Interviewer: The target is mannose-6-phosphate isomerase from Paenibacillus: MNECLRPVMDWLDEHMGRSLHIRKAEQGDTDEVRLKLEHTDIRDDRSHALDDYTGGPVLILQGEGRVIQPGGTELNLPGNAFLIPVENIMQARIDGQTITVETGRARYDITES

The starting antibody Fv, numbered sequentially along each chain, is: VH: EVQLVQSGPELKKPGASVKVSCKASGYDFTDYIINWVRQAPGQGLEWMGWIDTDFGEPTYADDFKGRFVFSLDTSVSTAYLQISSLKAEDTAVYYCERKGADSNWGQGTLVTVSS VL: DIQVTQSPSSLSASVGDRVTITCITSTDESFGVNWYQQKPGKVPKLLISGFDRLRPGVPSRFSGSGSGTDFTLTISSLQPEDVATYYCLQKGLYPHTFGQGTKVEIK

A model of the two together, with the target as the first chain:
């Protein structure tokens, strides 16, 4: 198990059932999602079904949620899930009610709301 | 302090209906999912499903699809379990539980179904 | 269709004995299982989350271990107040599933 992954899994398990706000930043792109965390899992995604990431384990945050557009418009969260590729987690840090996950490609800030 | 206070015991005849309440206090009700768990006399715990307290969407385990209905009244921070067409095998203690790492359970509601 | 099997179904041990309860799941549990204690006439109490996270206020003689499909609850030195039925809960795939329980008694 990646040494940085375990703190992320523990934090999510502690916040099961909670409303979360997720901000993903990747080279000038920002995605915002809110969801109520109904369960989590890790799957080995060899099909490359997720974004343009390569194969490897994917952390699944599942729950009813919304994608928050610029200007505040909300759309349904596709598949009721938010996915984080976790093969290359470089750092995970807890600061208050926020966990920050840095991967080789993106930064994720997950806040209990 | 987080509390889940359930309605009192029920004695019912087969074919009747019952509605169990679970009133929450000490936290923001819509921030947490509510689980329902059954325990027949002398038996183990059985997960029935949950309800999303924000959108009101229930999820049921297969054995509880049909006669079992979860609902909410968020104005009074209360979750409900309704059982219709009661059968003798529905006799059990029914628990509500706030889902999360700090597991909080209601005290349980005994529903007895007998002729 | 998820199966969760606990072993043994019951046991009787002396105060001070090491007690081990196992939980076998039919699917991999990436986030582990939960362990609950239910004392006679009481509501269930969460002891251990996931793989090994001991809940606040739970005595340190309780521990969890395992991964994949095989999980263990250990009581390092059984005490009279540990008389209870213990349940594991599979929490990865829906539907969530309790094991059938393990009843622990004192000789």
């Amino acid at each position: 198990m990646n040494e940085c992954l375990r703190p992320v899994m523990d934090w999510l398990d502690e916040h099961m059932g909670r409303s979360l706000h997720i901000r993903k930043a990747e080279q000038g792109d920002t995605d915002e999602v809110r969801l109520k965390l109904e369960h989590t899992d890790i799957r080995d995604d060899r099909s490359h079904a997720l974004d343009d990431y390569t194969g490897g384990p994917v952390l699944i945050l599942q729950g009813e949620g919304r994608v928050i557009q610029p200007g505040g418009t909300e759309l349904n969260l596709p598949g009721n899930a938010f996915l984080i590729p976790v093969e290359n987690i470089m750092q995970a840090r807890i600061d208050g009610q926020t966990i920050t996950v840095e991967t080789g490609r993106a930064r994720y800030d997950i806040t209990e709301s | 302090e987080v509390q889940l206070v359930q309605s009192g015991p029920e004695l019912k005849k087969p074919g009747a209906s019952v509605k169990v309440s679970c009133k929450a206090s000490g936290y923001d009700f819509t921030d947490y999912i509510i689980n329902w768990v059954r325990q027949a006399p002398g038996q183990g715990l059985e997960w029935m499903g949950w309800i999303d307290t924000d959108f009101g969407e229930p999820t049921y385990a297969d054995d509880f699809k049909g006669r079992f209905v979860f609902s909410l009244d968020t104005s009074v921070s209360t979750a409900y379990l309704q059982i219709s067409s009661l059968k003798a095998e529905d006799t059990a203690v029914y628990y509500c539980e706030r889902k999360g790492a700090d597991s909080n359970w209601g005290q349980g509601t005994l529903v007895t179904v007998s002729s | 269709d998820i199966q969760v099997t606990q072993s043994p179904s019951s046991l009787s041990a002396s105060v001070g004995d090491r007690v081990t309860i196992t939980c076998i799941t039919s699917t991999d549990e990436s986030f582990g299982v939960n362990w609950y204690q239910q004392k006679p006439g009481k509501v269930p109490k969460l002891l251990i989350s996931g793989f090994d996270r001991l809940r606040p206020g739970v005595p340190s003689r309780f521990s969890g271990s395992g991964s994949g499909t095989d999980f263990t609850l250990t009581i390092s030195s059984l005490q009279p107040e540990d008389v209870a039925t213990y349940y594991c809960l599979q929490k990865g795939l829906y539907p969530h599933t309790f094991g059938q329980g393990t009843k622990v008694e004192i000789k």

Designer: All structures and outcomes here are computed, and none has been tested by experiment.

Interviewer: Round one is heavy T30->Y/F55->Q/A101->Y. The backbone of T30 hydrogen-bonds to target K36, F55 lies against target E64 and R66, and A101 against E14. What happens?

Designer: The design ranks far lower. It has no reliable modeled placement on the target, so I can't single out a cause. The starting design remains the template.

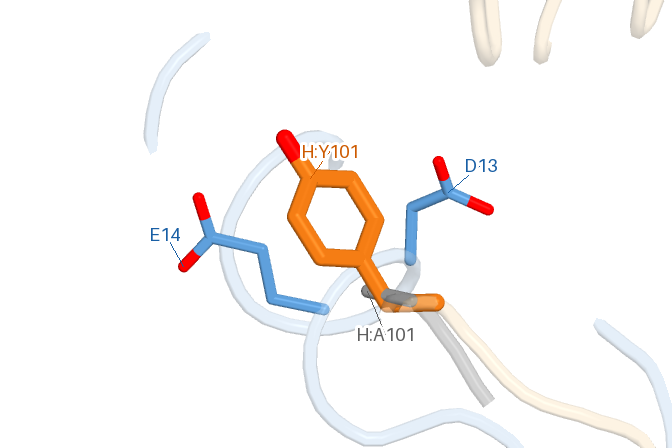
Heavy A101->Y near target D13 and E14, with the old side chain gray, the new one orange and target residues blue. Throughout, dashed lines are the polar contacts of just the one model drawn; only those that persist from model to model count as bonds in the text.

Interviewer: What about heavy K99->F? This CDR-H3 lysine touches target M16 and hydrogen-bonds to the backbone of E38.

Designer: That ranks higher and becomes the template. Phenylalanine gives up the hydrogen bond but keeps M16, plausibly a better match for that nonpolar side chain. Heavy D31 and I33 also gain backbone-to-backbone bonds with target S19 and G17, though light S30 loses target I42.

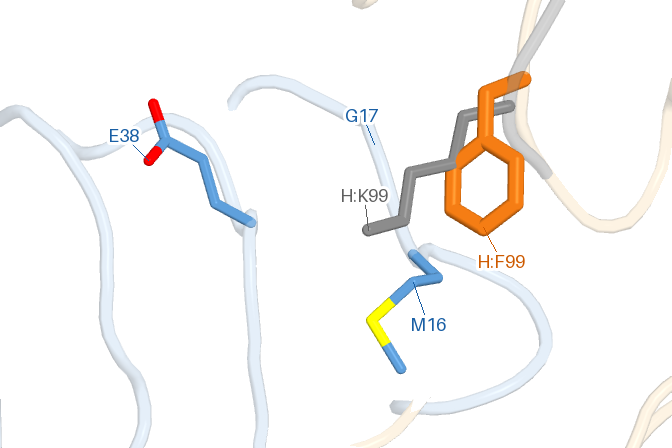
Heavy K99->F with target M16, G17 and E38.

Interviewer: Next is heavy I33->L with light Y94->K. Besides its backbone bond, I33 packs against target G17, K36 and E38, while Y94 only grazes target H39.

Designer: The predicted effect is positive, and both carry forward. Their contacts hardly change, but light L93 now meets target H39, D41 and Q62. The fit may have shifted subtly, and I can't credit either substitution alone.

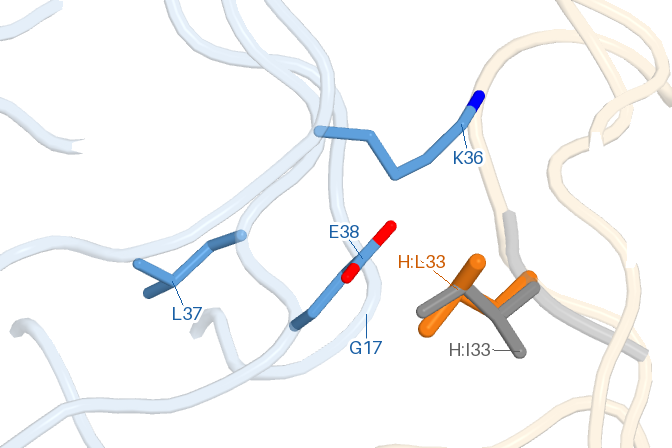
Heavy I33->L with target G17, K36, L37 and E38.

Interviewer: Heavy T53, in CDR-H2, hydrogen-bonds to target K36. How does T53->V fare?

Designer: It is predicted to be harmful. Valine has a similar shape but no hydroxyl, and only skims K36, which suggests a small polar residue suits this spot.

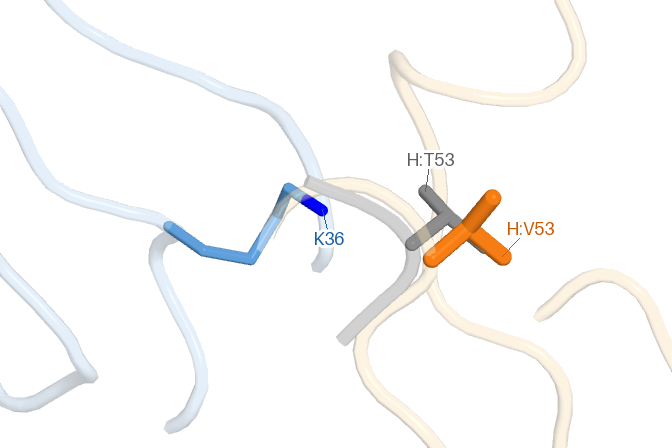
Heavy T53->V beside target K36.

Interviewer: And light G32->K, where the CDR-L1 glycine has no lasting target contact?

Designer: It is predicted to be tolerated, with no clear gain, so the template stays. Lysine reaches target H39 and hydrogen-bonds to the T40 backbone. Losses elsewhere may offset that, including heavy W50 on target H39 and heavy L33 on E38.

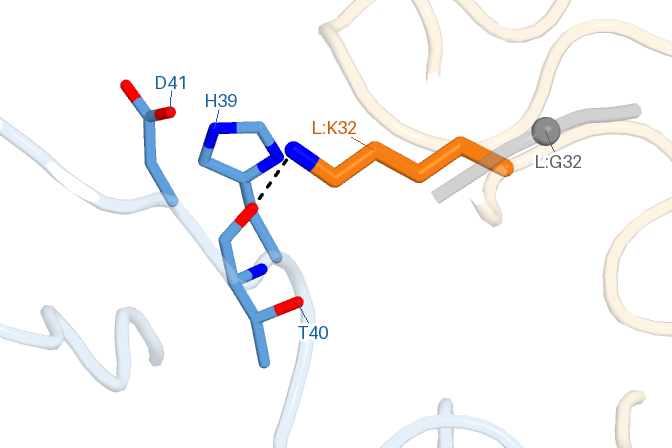
Light G32->K with target H39, T40 and D41, the old binder overlaid on the new pose.

Interviewer: Heavy E57, in CDR-H2, rests against target E64. What does E57->T do?

Designer: This one is predicted to be advantageous and joins the template. Threonine keeps the packing and adds a hydrogen bond to E64. Replacing a negative charge with a hydroxyl beside a glutamate probably also eases repulsion.

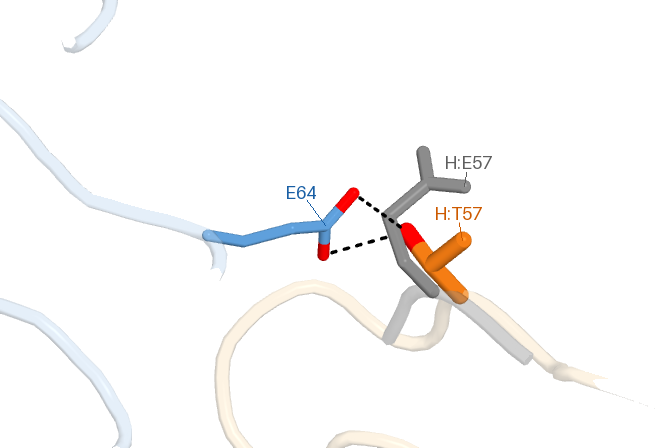
Heavy E57->T beside target E64.

Interviewer: Now heavy L33->N with light L93->I. L33 packs on target G17, K36 and E38 and bonds backbone to backbone with G17. The L93 backbone bonds to target H39.

Designer: The predicted effect is strongly negative. Asparagine hydrogen-bonds to K36 but loses G17 and E38, and isoleucine scarcely reaches H39. Heavy D31 also loses its backbone bond to target S19. Those missing backbone bonds may explain it, though either substitution could be responsible.

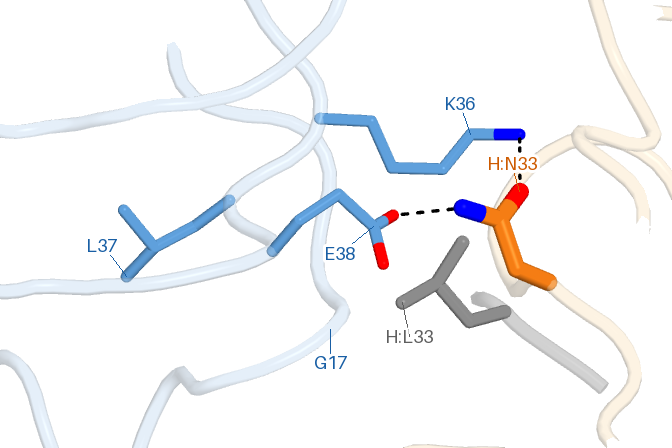
Heavy L33->N with target G17, K36, L37 and E38.

Interviewer: Consider heavy G100->V with light F31->I/S49->Y. G100 brushes target M16, F31 packs against target M9, T40, D41 and L59, and framework S49 lightly touches D13 and E14.

Designer: Together they rank much lower, and the model finds no dependable binding position. Added bulk or the lost aromatic ring could matter, but there are no contacts to judge by.

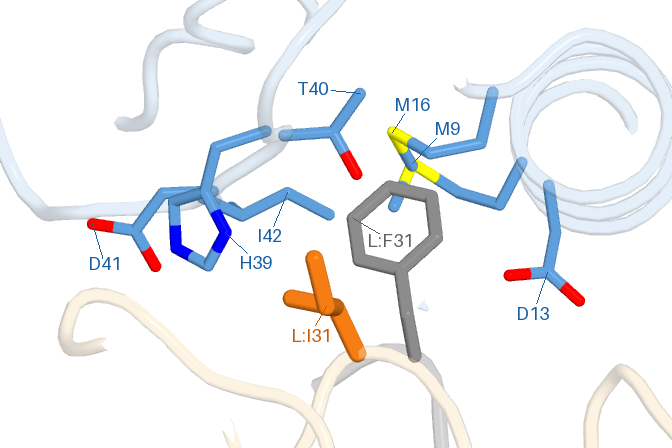
Light F31->I with target M9, D13, M16 and H39 through I42.

Interviewer: What about heavy L33->Y alone, again replacing the leucine against target G17, K36 and E38?

Designer: It is predicted to be severely damaging. Tyrosine packs against all three, yet the backbone bond to G17 disappears. The ring may hold the two backbones apart.

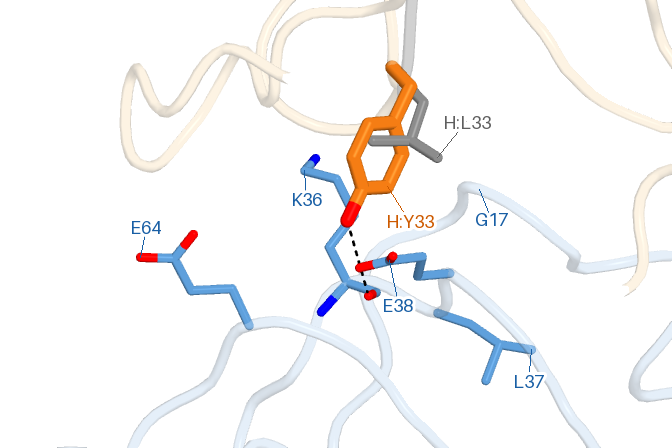
Heavy L33->Y with target G17, K36, L37, E38 and E64.

Interviewer: Next comes light G50->Y/R55->N/G92->Y. G50 just touches target D13, R55 forms a salt bridge with target E14, and the G92 backbone bonds to target H39.

Designer: That ranks far below the template, with no trustworthy pose. Two tyrosines in place of glycines could crowd the interface, and asparagine cannot form the salt bridge, but their effects can't be separated.

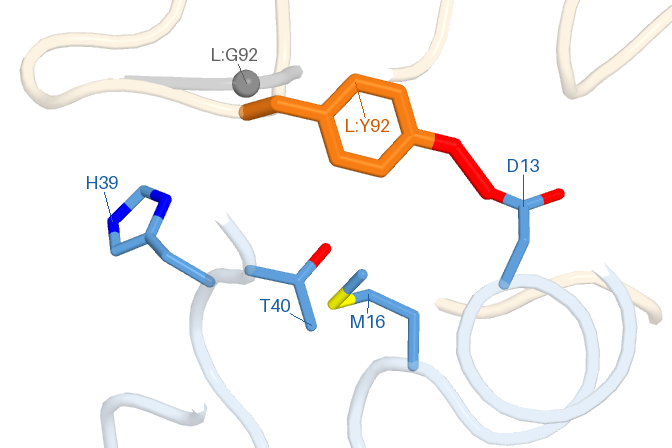
Light G92->Y with target D13, M16, H39 and T40.

Interviewer: And heavy L33->F, at that same site on target G17, K36 and E38?

Designer: It ranks lower, though less drastically than tyrosine. The packing stays and heavy T53 gains a hydrogen bond to K36, but the G17 backbone bond goes again. Asparagine, tyrosine and phenylalanine all lose it, whereas isoleucine and leucine keep it, so a branched aliphatic shape seems to fit best.

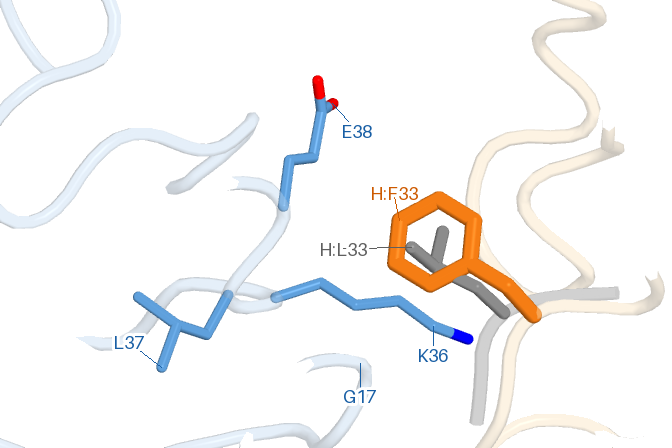
Heavy L33->F with target G17, K36, L37 and E38.

Interviewer: Take heavy Y32->D/A101->V. Y32 packs against and hydrogen-bonds to target R18, and A101 touches target E14.

Designer: The pair's predicted effect is negative. Aspartate forms a salt bridge with R18 and a backbone bond to target K36, and valine keeps E14. However, the ring's packing is gone, heavy T30 loses its bond to K36, and heavy D31 rearranges at target S19 and nears the like-charged E112. The new salt bridge apparently doesn't compensate, though valine may share the blame.

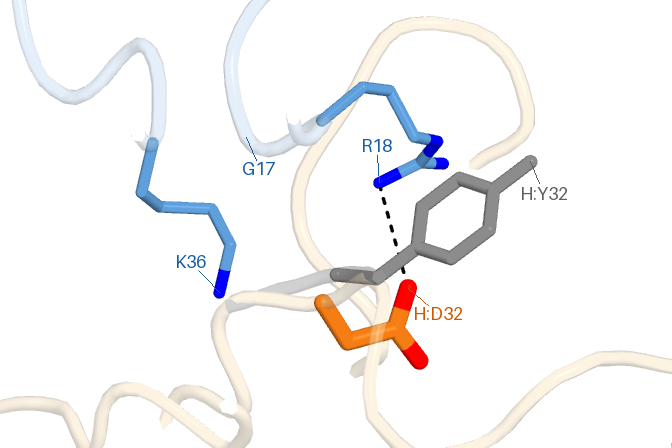
Heavy Y32->D with target G17, R18 and K36.

Interviewer: Heavy D54, in CDR-H2, has a salt bridge with target R34. How does D54->Y compare?

Designer: It is predicted to be very harmful. Tyrosine hydrogen-bonds to R34 and packs against it, but is uncharged, and heavy D102 ends up near the like-charged target E14. I infer that the charge pairing with R34 matters.

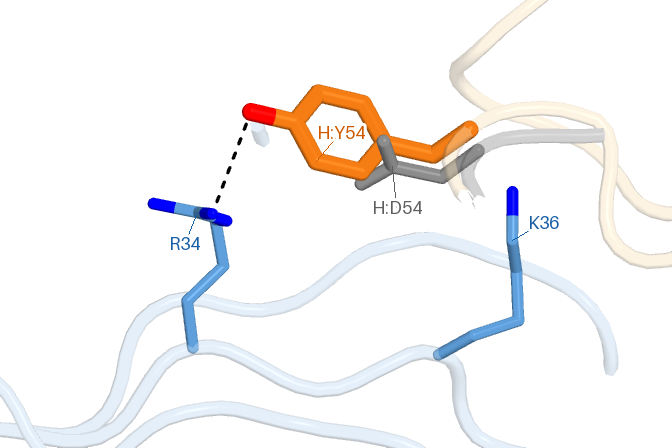
Heavy D54->Y with target R34 and K36.

Interviewer: What about light R55->G, at the CDR-L2 arginine paired with target E14?

Designer: The design ranks lower. Glycine makes no steady contact, and light R53 also loses its salt bridge to target D10. This acidic helix appears to favor positive partners.

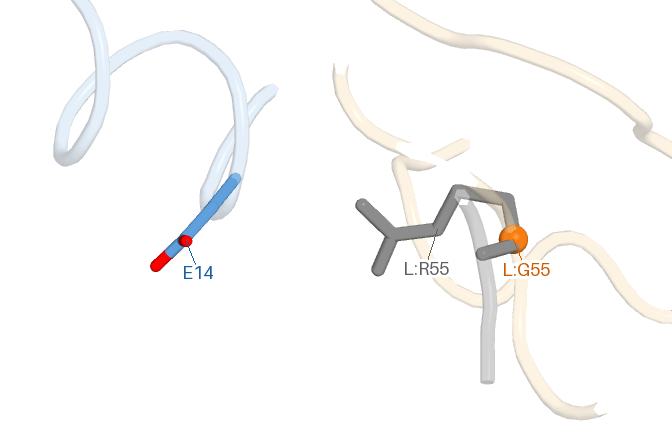
Light R55->G near target E14.

Interviewer: Now heavy T53->W. In the present template, the threonine only grazes target K36.

Designer: It is predicted to be damaging. Tryptophan finds no lasting target contact, although heavy F55 gains packing on K36. Valine also ranks lower, so the hydroxyl may help shape the loop, but the contacts don't settle this.

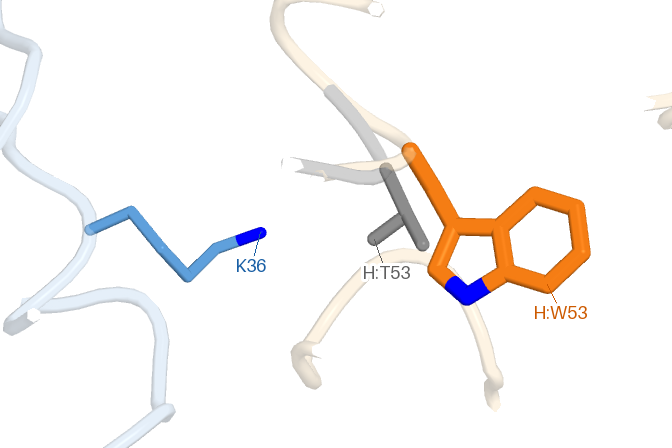
Heavy T53->W near target K36.

Interviewer: Then heavy T30->W with light H96->Y? The T30 backbone bonds to target K36, and H96 has only slight contact with target E38.

Designer: The pair is predicted to be harmless but no improvement, so the template is unchanged. Tryptophan preserves the backbone bond, which needs no particular side chain. Tyrosine bonds to the E38 backbone and packs on target H39, without an evident net benefit.

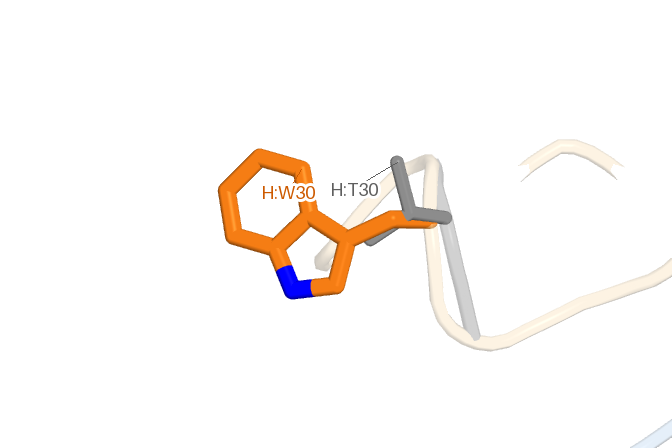
Heavy T30->W, with no target residue near enough to draw.

Interviewer: What happens with light K91->Y/G92->A/H96->L, all in CDR-L3? K91 has a salt bridge with target D13, the G92 backbone bonds to target H39, and H96 brushes E38.

Designer: They are predicted to be helpful, and all three enter the template. Tyrosine hydrogen-bonds to D13 and packs against it and target M16, while heavy F99 leaves M16. Alanine keeps the H39 bond, and leucine has no steady contact. Heavy D102 gains a salt bridge with target R18, though heavy L33 loses E38. Tyrosine may suit this mixed polar and nonpolar patch, but its contribution isn't isolated.

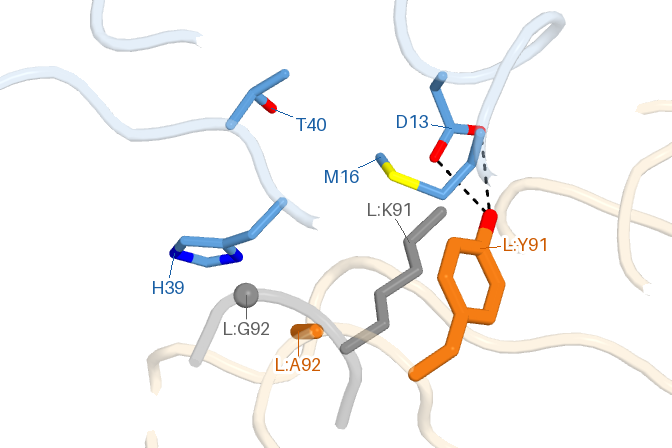
Light K91->Y/G92->A with target D13, M16, H39 and T40.

Interviewer: Which design is best overall?

Designer: That one, carrying heavy I33->L/E57->T/K99->F and light K91->Y/G92->A/Y94->K/H96->L. It ranks far higher than the start and has a confidently modeled interface. Its sequence is: VH: EVQLVQSGPELKKPGASVKVSCKASGYDFTDYLINWVRQAPGQGLEWMGWIDTDFGTPTYADDFKGRFVFSLDTSVSTAYLQISSLKAEDTAVYYCERFGADSNWGQGTLVTVSS VL: DIQVTQSPSSLSASVGDRVTITCITSTDESFGVNWYQQKPGKVPKLLISGFDRLRPGVPSRFSGSGSGTDFTLTISSLQPEDVATYYCLQYALKPLTFGQGTKVEIK

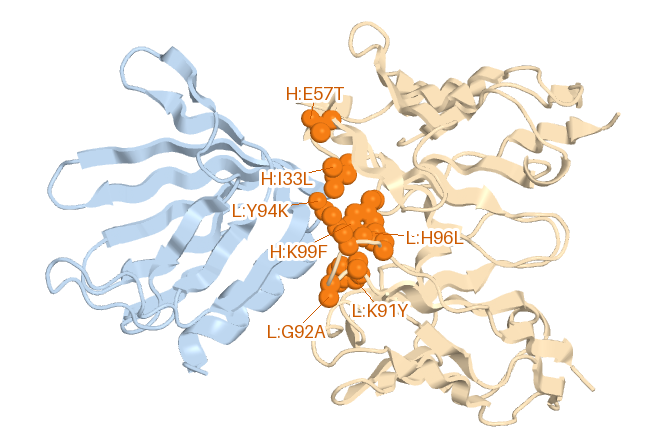
The final complex, with the target pale blue, the binder pale orange and side chains that differ from the start as orange spheres.

Interviewer: What does this target want from a binder?

Designer: The predictions favor backbone hydrogen bonds from heavy T30, D31 and L33 to target K36, S19 and G17, and from a small residue at light 92 to target H39. Around target M16 and G17 they favor nonpolar packing, with a branched aliphatic residue at heavy 33 and phenylalanine at heavy 99. The best design also has tyrosine at light 91 against target D13 and M16, tyrosine at heavy 32 on target R18, and heavy W50 and F55 on target E38 and R66.

They also favor matched charges: light R53 and R55 against the helix bearing target D13 and E14, and heavy D54 against target R34. Light K94 pairs with target E38 in the final model. Threonine is preferred at heavy 53, and at heavy 57 facing target E64.

They disfavor aromatic rings at heavy 33, an acid at heavy 57, valine or tryptophan at heavy 53, and giving up the salt bridges to target R34 or E14. Extra contacts alone, as with lysine at light 32, need not improve predicted binding.